# Redesigning a minibinder for UPF0102 protein COW06_02450

The target is UPF0102 protein COW06_02450 from unclassified Candidatus Gracilibacteria.

Target sequence: MTLSSRTVGDKAELLAIDYLQKHDYEIIETNFVASKGGEVDIIAKKDGITVFFEVKYRSSESYGSAVETFSRTKKRRFLFAVRWYCMKQKIKEESVRIDFIAIQKMPTSHRLTHFKNVEMN

Starting binder, the first template: DEEEELIAEFEALYREVLEEERRADAASEDDDAGLPVDEFSRDILRRLAAFFEKVERRGADSVLDRLARQGDGPFVLSLIEAAAFVLQ

All structures and binding effects here are model predictions, and experiments might show something different.

## Helix 4 and its neighbours

The first design puts glycine in place of the binder's Glu29, histidine in place of Glu81 and glycine in place of Ala84. Glu29 is a loop residue with no lasting target contact. In helix 4, Glu81 forms a salt bridge with target Arg58, and Ala84 touches target Phe70. Predicted binding verdict: steady. His81 hydrogen-bonds to target Glu54, perhaps offsetting the lost bridge, while Gly84 only grazes the surface.

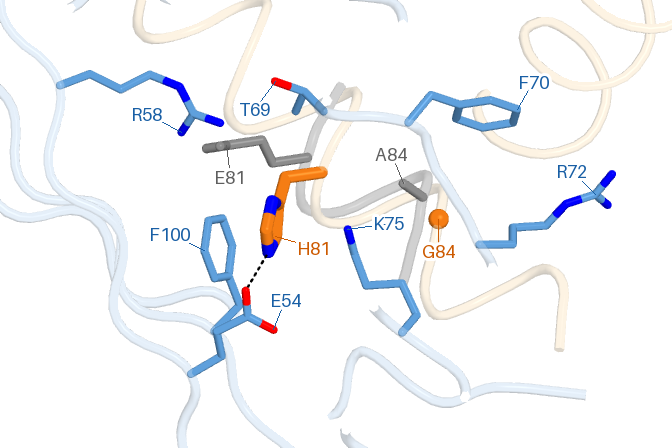
Histidine at 81 and glycine at 84 near target Glu54, Arg58 and Phe70, with old side chains gray, new ones orange and target residues blue. The close-ups each come from a single predicted structure, whose polar contacts are dashed; the discussion ignores those that don't recur across predictions.

Next come arginine in place of Glu21, isoleucine in place of Glu56 and leucine in place of Ile80. The glutamates, in helices 1 and 2, pair with target Arg111 and Arg72 respectively, and Ile80 rests against target Thr69 and Phe70. The variant shows essentially unchanged predicted binding. Both salt bridges go and Arg21 faces a like charge, but Ile56 and Leu80 still touch target Phe70. These charge pairs may contribute little.

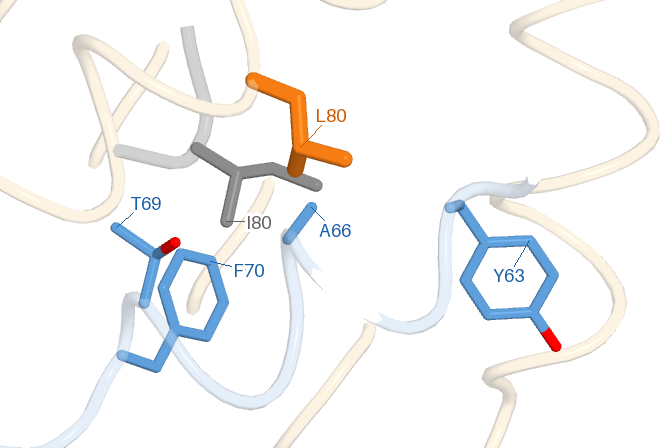
Leucine at 80 beside target Ala66, Thr69 and Phe70.

Within helix 4, valine goes in place of Ile80, alanine in place of Glu81 and isoleucine in place of Phe85, which lies among target Phe78, Phe100 and Val118. For this variant, predicted affinity falls far below the template's. No reliable complex emerges. All three side chains shrink, plausibly leaving the interface underfilled.

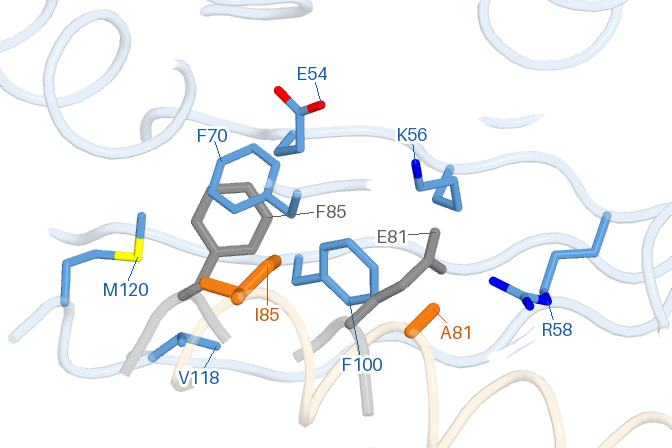
Isoleucine at 85 and alanine at 81 near target Arg58, Phe100 and Val118.

## Helices 3 and 4

Helix 3 receives tyrosine in place of Asp61, valine in place of Leu64 and leucine in place of Asp65. The first two originals touch target Val67, and Asp65 hydrogen-bonds to the backbone of target Ala66. With these changes, modelled binding is weaker than the template's. The binder's position is uncertain, but leucine cannot supply that side-chain hydrogen bond, and valine has less reach.

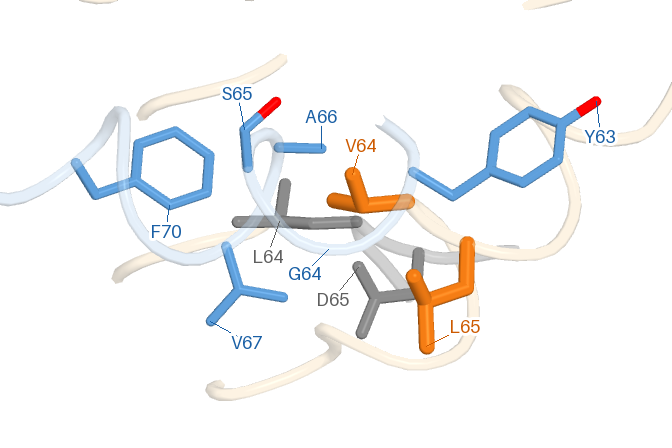
Valine at 64 and leucine at 65 near target Ala66 and Val67.

Another design has glycine in place of Ala33, glutamine in place of Leu77 and arginine in place of Leu87. Ala33 sits in a loop without a regular partner. In helix 4, Leu77 meets target Arg58 and Ala66, and Leu87 meets target Phe70 and Arg72. The model suggests that affinity ends up lower than before. Gln77 only brushes the target, Arg87 keeps Phe70, and the binder's Glu56 leaves that ring. Looser packing may be responsible, though no single change can be blamed.

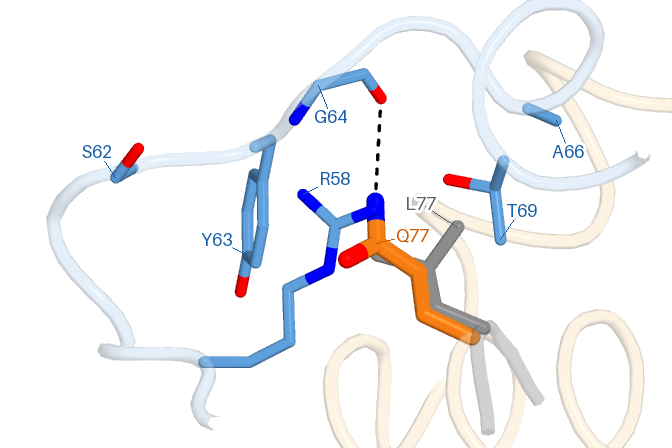
Glutamine at 77 near target Arg58, Tyr63 and Thr69.

At opposite ends of helix 4, arginine goes in place of Pro74, which touches target Gln104, and lysine in place of Leu87. Predicted binding verdict: steady. Arg74 hydrogen-bonds to the target backbone at Arg58 and Lys105, while Lys87 leaves target Phe70 to pair with Glu119. Exposed polar contacts compete with water, which may explain why they bring no net gain.

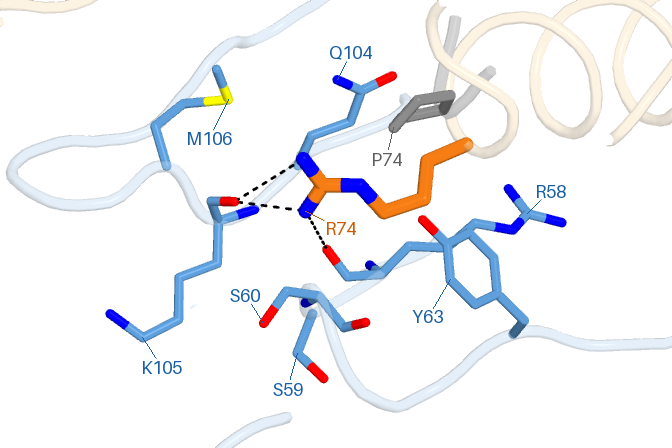
Arginine at 74 among target Arg58, Tyr63, Gln104 and Lys105.

The following design uses aspartate in place of Glu29, leucine in place of Ala84 and arginine in place of Leu87, the latter two both neighbours of target Phe70. It shows about the same predicted binding as the template. Leu84 spreads across target Phe70, Ser71, Arg72 and Lys75, Arg87 hardly engages, and Asp29 stays free. Gains and losses may cancel.

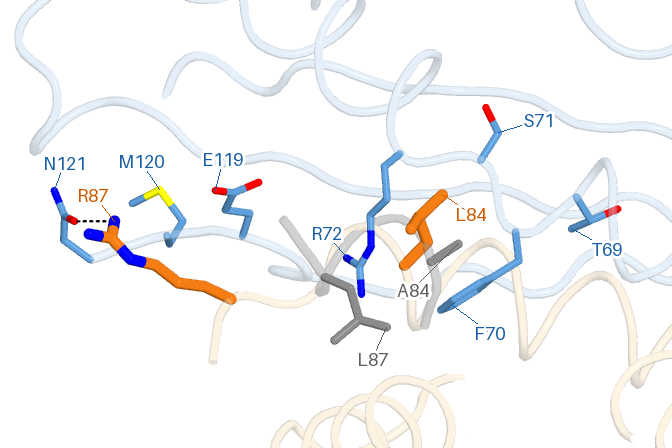
Leucine at 84 and arginine at 87 near target Phe70, Arg72 and Glu119.

## The strand and the hydrophobic face

Histidine now goes in place of Leu35, a strand residue with no persistent target contact, and phenylalanine in place of Leu79, which sits in helix 4 against target Phe115. For this variant, predicted affinity drops sharply. The model cannot place it with confidence. A rigid ring at 79 may crowd the site, although histidine could also disturb the binder's fold.

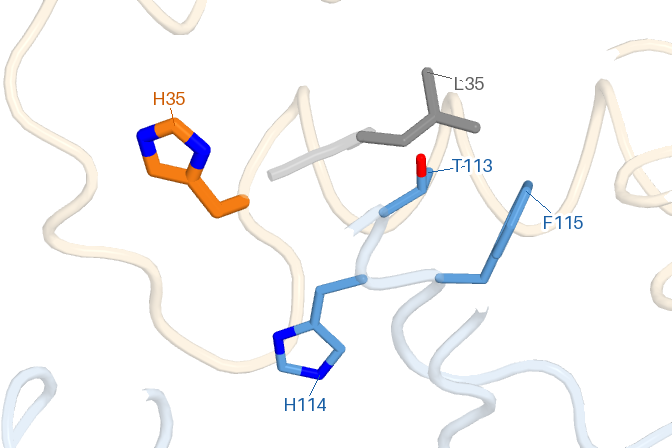
Histidine at 35, overlaid on the template's pose, near target Thr113, His114 and Phe115.

In helix 3, serine goes in place of Leu64 and phenylalanine in place of Asp65, both of which contact target Ala66. With this pair, modelled binding is much weaker than the template's, and no dependable arrangement appears. As in the earlier helix 3 design, 64 shrinks and 65 loses its polar group, so either could be the cause.

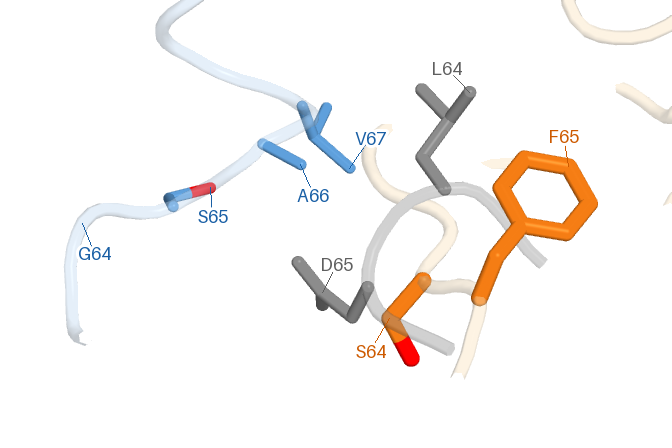
Phenylalanine at 65 and serine at 64, overlaid on the template's pose, near target Ala66 and Val67.

The next changes are serine in place of Asp32, asparagine in place of Phe52 and leucine in place of Ile80. Asp32 is a loop residue with no settled contact, while Phe52, in helix 2, joins Ile80 against target Phe70. The model suggests that affinity is lower than before, and the pose is unresolved. Since Leu80 is tolerated in an earlier design, losing the aromatic ring at 52 is the likelier explanation.

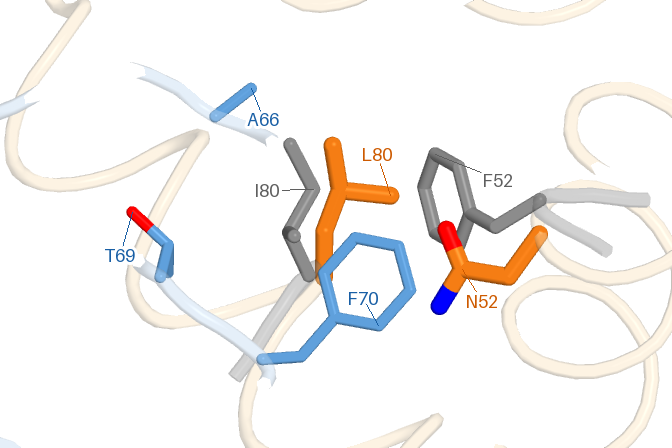
Leucine at 80 and asparagine at 52 near target Ala66, Thr69 and Phe70.

Another pairing puts isoleucine in place of the strand's Leu35 and aspartate in place of Leu79, the partner of target Phe115. Predicted binding verdict: greatly worsened. No trustworthy pose results. Burying a charge against an aromatic ring is probably costly, but both designs that change 79 also change 35, so their effects cannot be separated.

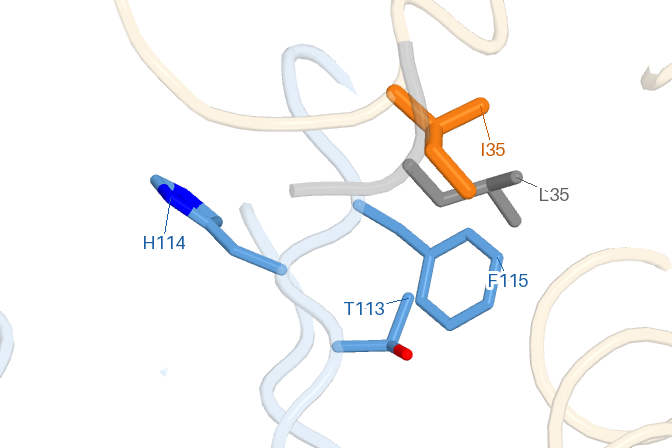
Isoleucine at 35 near target Thr113, His114 and Phe115.

Phenylalanine then goes in place of Leu64, glutamine in place of Leu77 and glutamine in place of Val86. Leu64 touches target Ala66 and Val67, Leu77 touches target Arg58, and Val86, late in helix 4, touches target Met120. The variant shows improved predicted binding and becomes the template. Phe64 extends to target Phe70, Gln77 hydrogen-bonds to target Arg58, and Gln86 lies against target Val118. Fuller packing at 64 is an attractive explanation. Gln77 also appears in a weaker design, so its value is unclear.

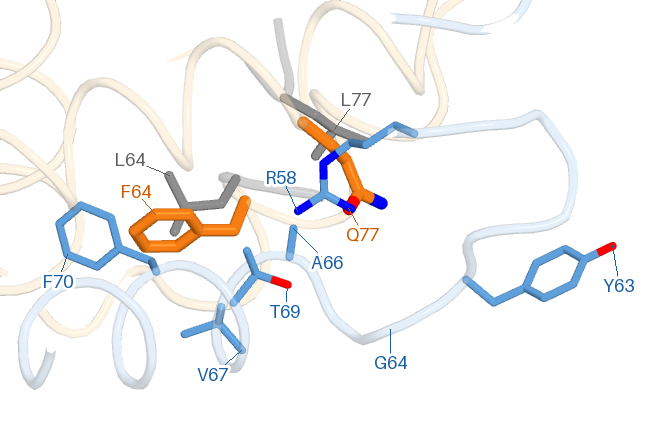
Glutamine at 77 and phenylalanine at 64 near target Arg58, Ala66, Val67 and Phe70.

On this template, glycine goes in place of Pro36 and alanine in place of Ser78. Pro36, in the strand, shares a backbone hydrogen bond with target Leu112, and Ser78, in helix 4, skims target Arg58. For this variant, predicted affinity falls. The binder shifts, Gly36 loses the backbone bond, Ala78 makes only glancing contact, and salt bridges to target Lys74, Arg111 and Glu119 disappear. Glycine's flexibility may loosen the strand.

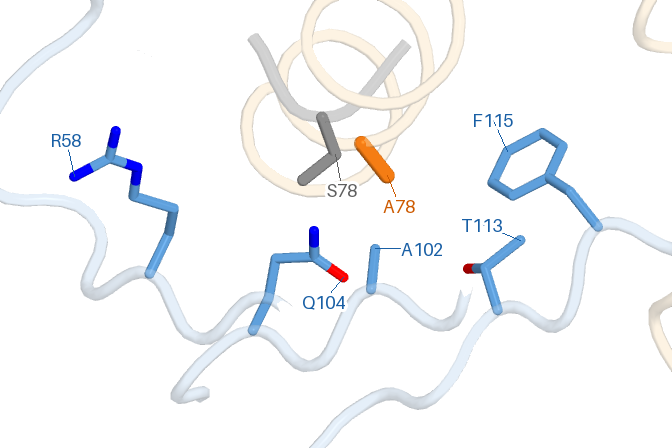
Alanine at 78 near target Ala102, Gln104, Thr113 and Phe115.

The next design has alanine in place of Arg23, arginine in place of Ala68 and aspartate in place of Glu81. Arg23, in helix 1, has no stable contact, Ala68 in helix 3 grazes target Ala66, and Glu81 pairs with target Lys56 and Arg58. With these changes, modelled binding is stronger, and they pass into the template. Arg68 lies against target Tyr63, while Asp81 keeps the Arg58 bridge. The pose shifts, and the binder's Phe40 gains a backbone bond to target Lys116. The shorter acid may let the binder settle differently, though none of the changes is tested alone.

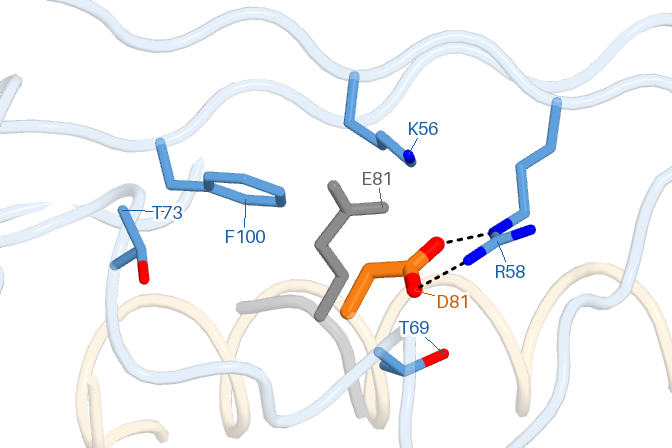
Aspartate at 81 among target Lys56, Arg58 and Phe100.

Glutamine now goes in place of Ser41, isoleucine in place of Pro74 and glycine in place of Phe85. Ser41, in a loop, brushes target Lys116, Pro74 meets target Gln104, and Phe85 nestles among target Phe78, Ile98, Phe100 and Val118. The model suggests that affinity is far lower than before, and it finds no convincing complex. Glycine would empty that hydrophobic site and destabilize the helix. Both designs that remove Phe85 fare very poorly, which implicates the ring.

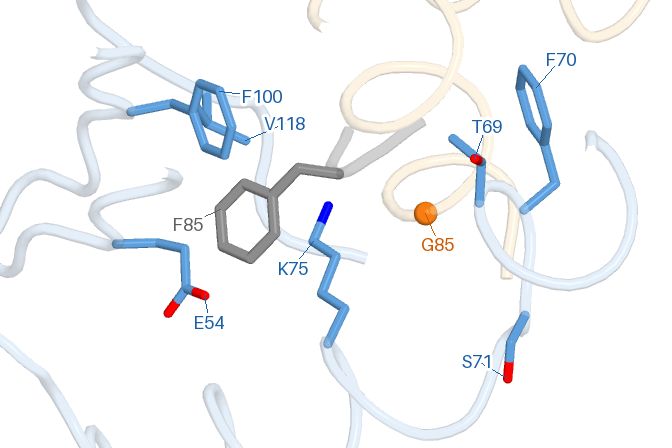
Glycine at 85, overlaid on the template's pose, near target Glu54, Phe100 and Val118.

## Along the target's strand edge

In the binder's strand, arginine goes in place of Pro36 and isoleucine in place of Phe40. Pro36 pairs with the backbone of target Leu112, while Phe40 bonds to the backbones of target His114 and Lys116 and covers Thr113 and Phe115. Predicted binding verdict: improved, making this the template. Ile40 keeps those bonds and the Phe115 contact. Arg36 and the binder's Gly34 add backbone bonds to target His110. Unlike proline, arginine has a backbone NH to donate, and both new residues suit a strand. Longer pairing may outweigh the like charge of nearby target Arg111.

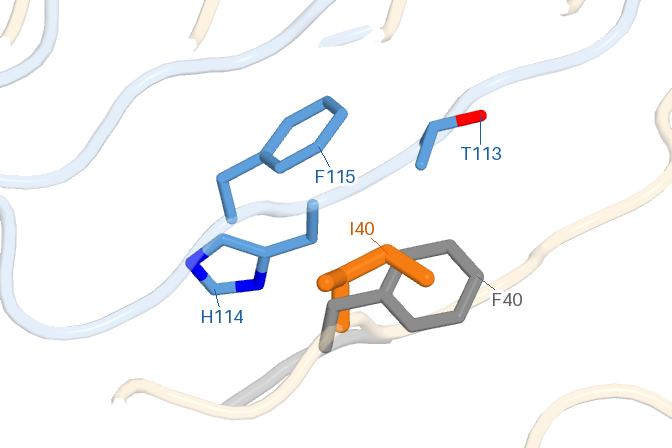
Isoleucine at 40 beside target Thr113, His114 and Phe115.

Threonine then goes in place of Asp38 and leucine in place of Gln86. Asp38, in the strand, forms a salt bridge with target Arg111, and Gln86 hydrogen-bonds to the backbone of target Glu119. The variant shows reduced predicted binding. Both interactions vanish, as does the bond from the binder's Ile40 to target Lys116. Thr38 retains its backbone pairing and Leu86 still touches target Val118, so the lost polar links may account for the decline.

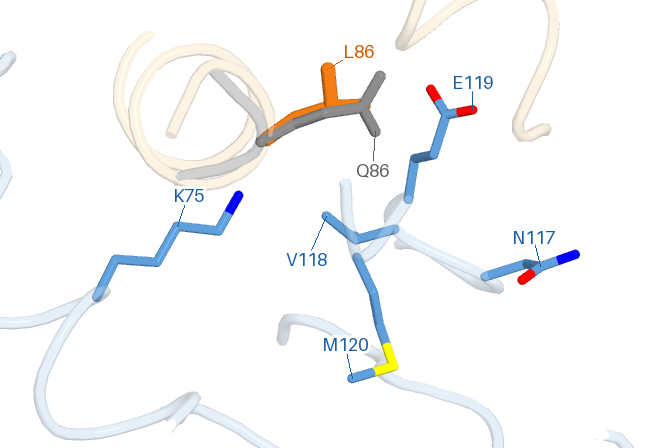
Leucine at 86 near target Lys75, Val118 and Glu119.

Isoleucine goes in place of Asp38, the partner of target Arg111, and asparagine in place of the terminal Gln88, which touches target Arg72 and Lys75. For this variant, predicted affinity stays level. Asn88 keeps those neighbours, and Ile38 holds the backbone pairing while lying against target Arg111 and Thr113. Packing apparently can stand in for the salt bridge, which hints that Gln86 matters in the preceding design.

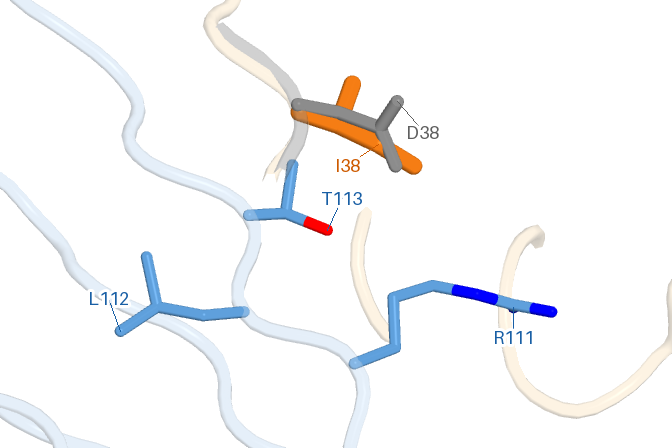
Isoleucine at 38 beside target Arg111, Leu112 and Thr113.

## What the target wants

The best design carries Ala23, Arg36, Ile40, Phe64, Arg68, Gln77, Asp81 and Gln86, and its predicted binding is far better than the starting binder's.

Final sequence: DEEEELIAEFEALYREVLEEERAADAASEDDDAGLRVDEISRDILRRLAAFFEKVERRGADSVFDRLRRQGDGPFVQSLIDAAAFQLQ

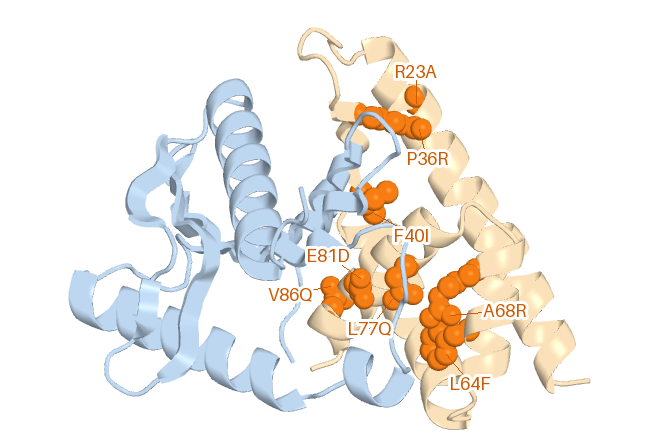
The final complex, with the target pale blue, the binder pale orange and changed side chains as orange spheres.

The predictions favor a binder that pairs a strand with the target's backbone from His110 to Lys116, using strand-friendly residues at 36, 38 and 40. They also favor firm hydrophobic packing: Phe85 against target Phe78, Phe100 and Val118, Leu79 against target Phe115, and Phe64 with an aliphatic residue at 80 against target Phe70. Around these, the preferred design has a short acid at 81 for target Arg58, arginine at 68 for target Tyr63 and glutamine at 86 for the backbone of target Glu119.

Because the changes come in groups, each preference is an inference. The predictions argue against smaller side chains at 52, 64 or 85, charge or extra bulk at 79, hydrophobic residues at 65 and glycine at 36. Adding or removing peripheral salt bridges often makes little predicted difference.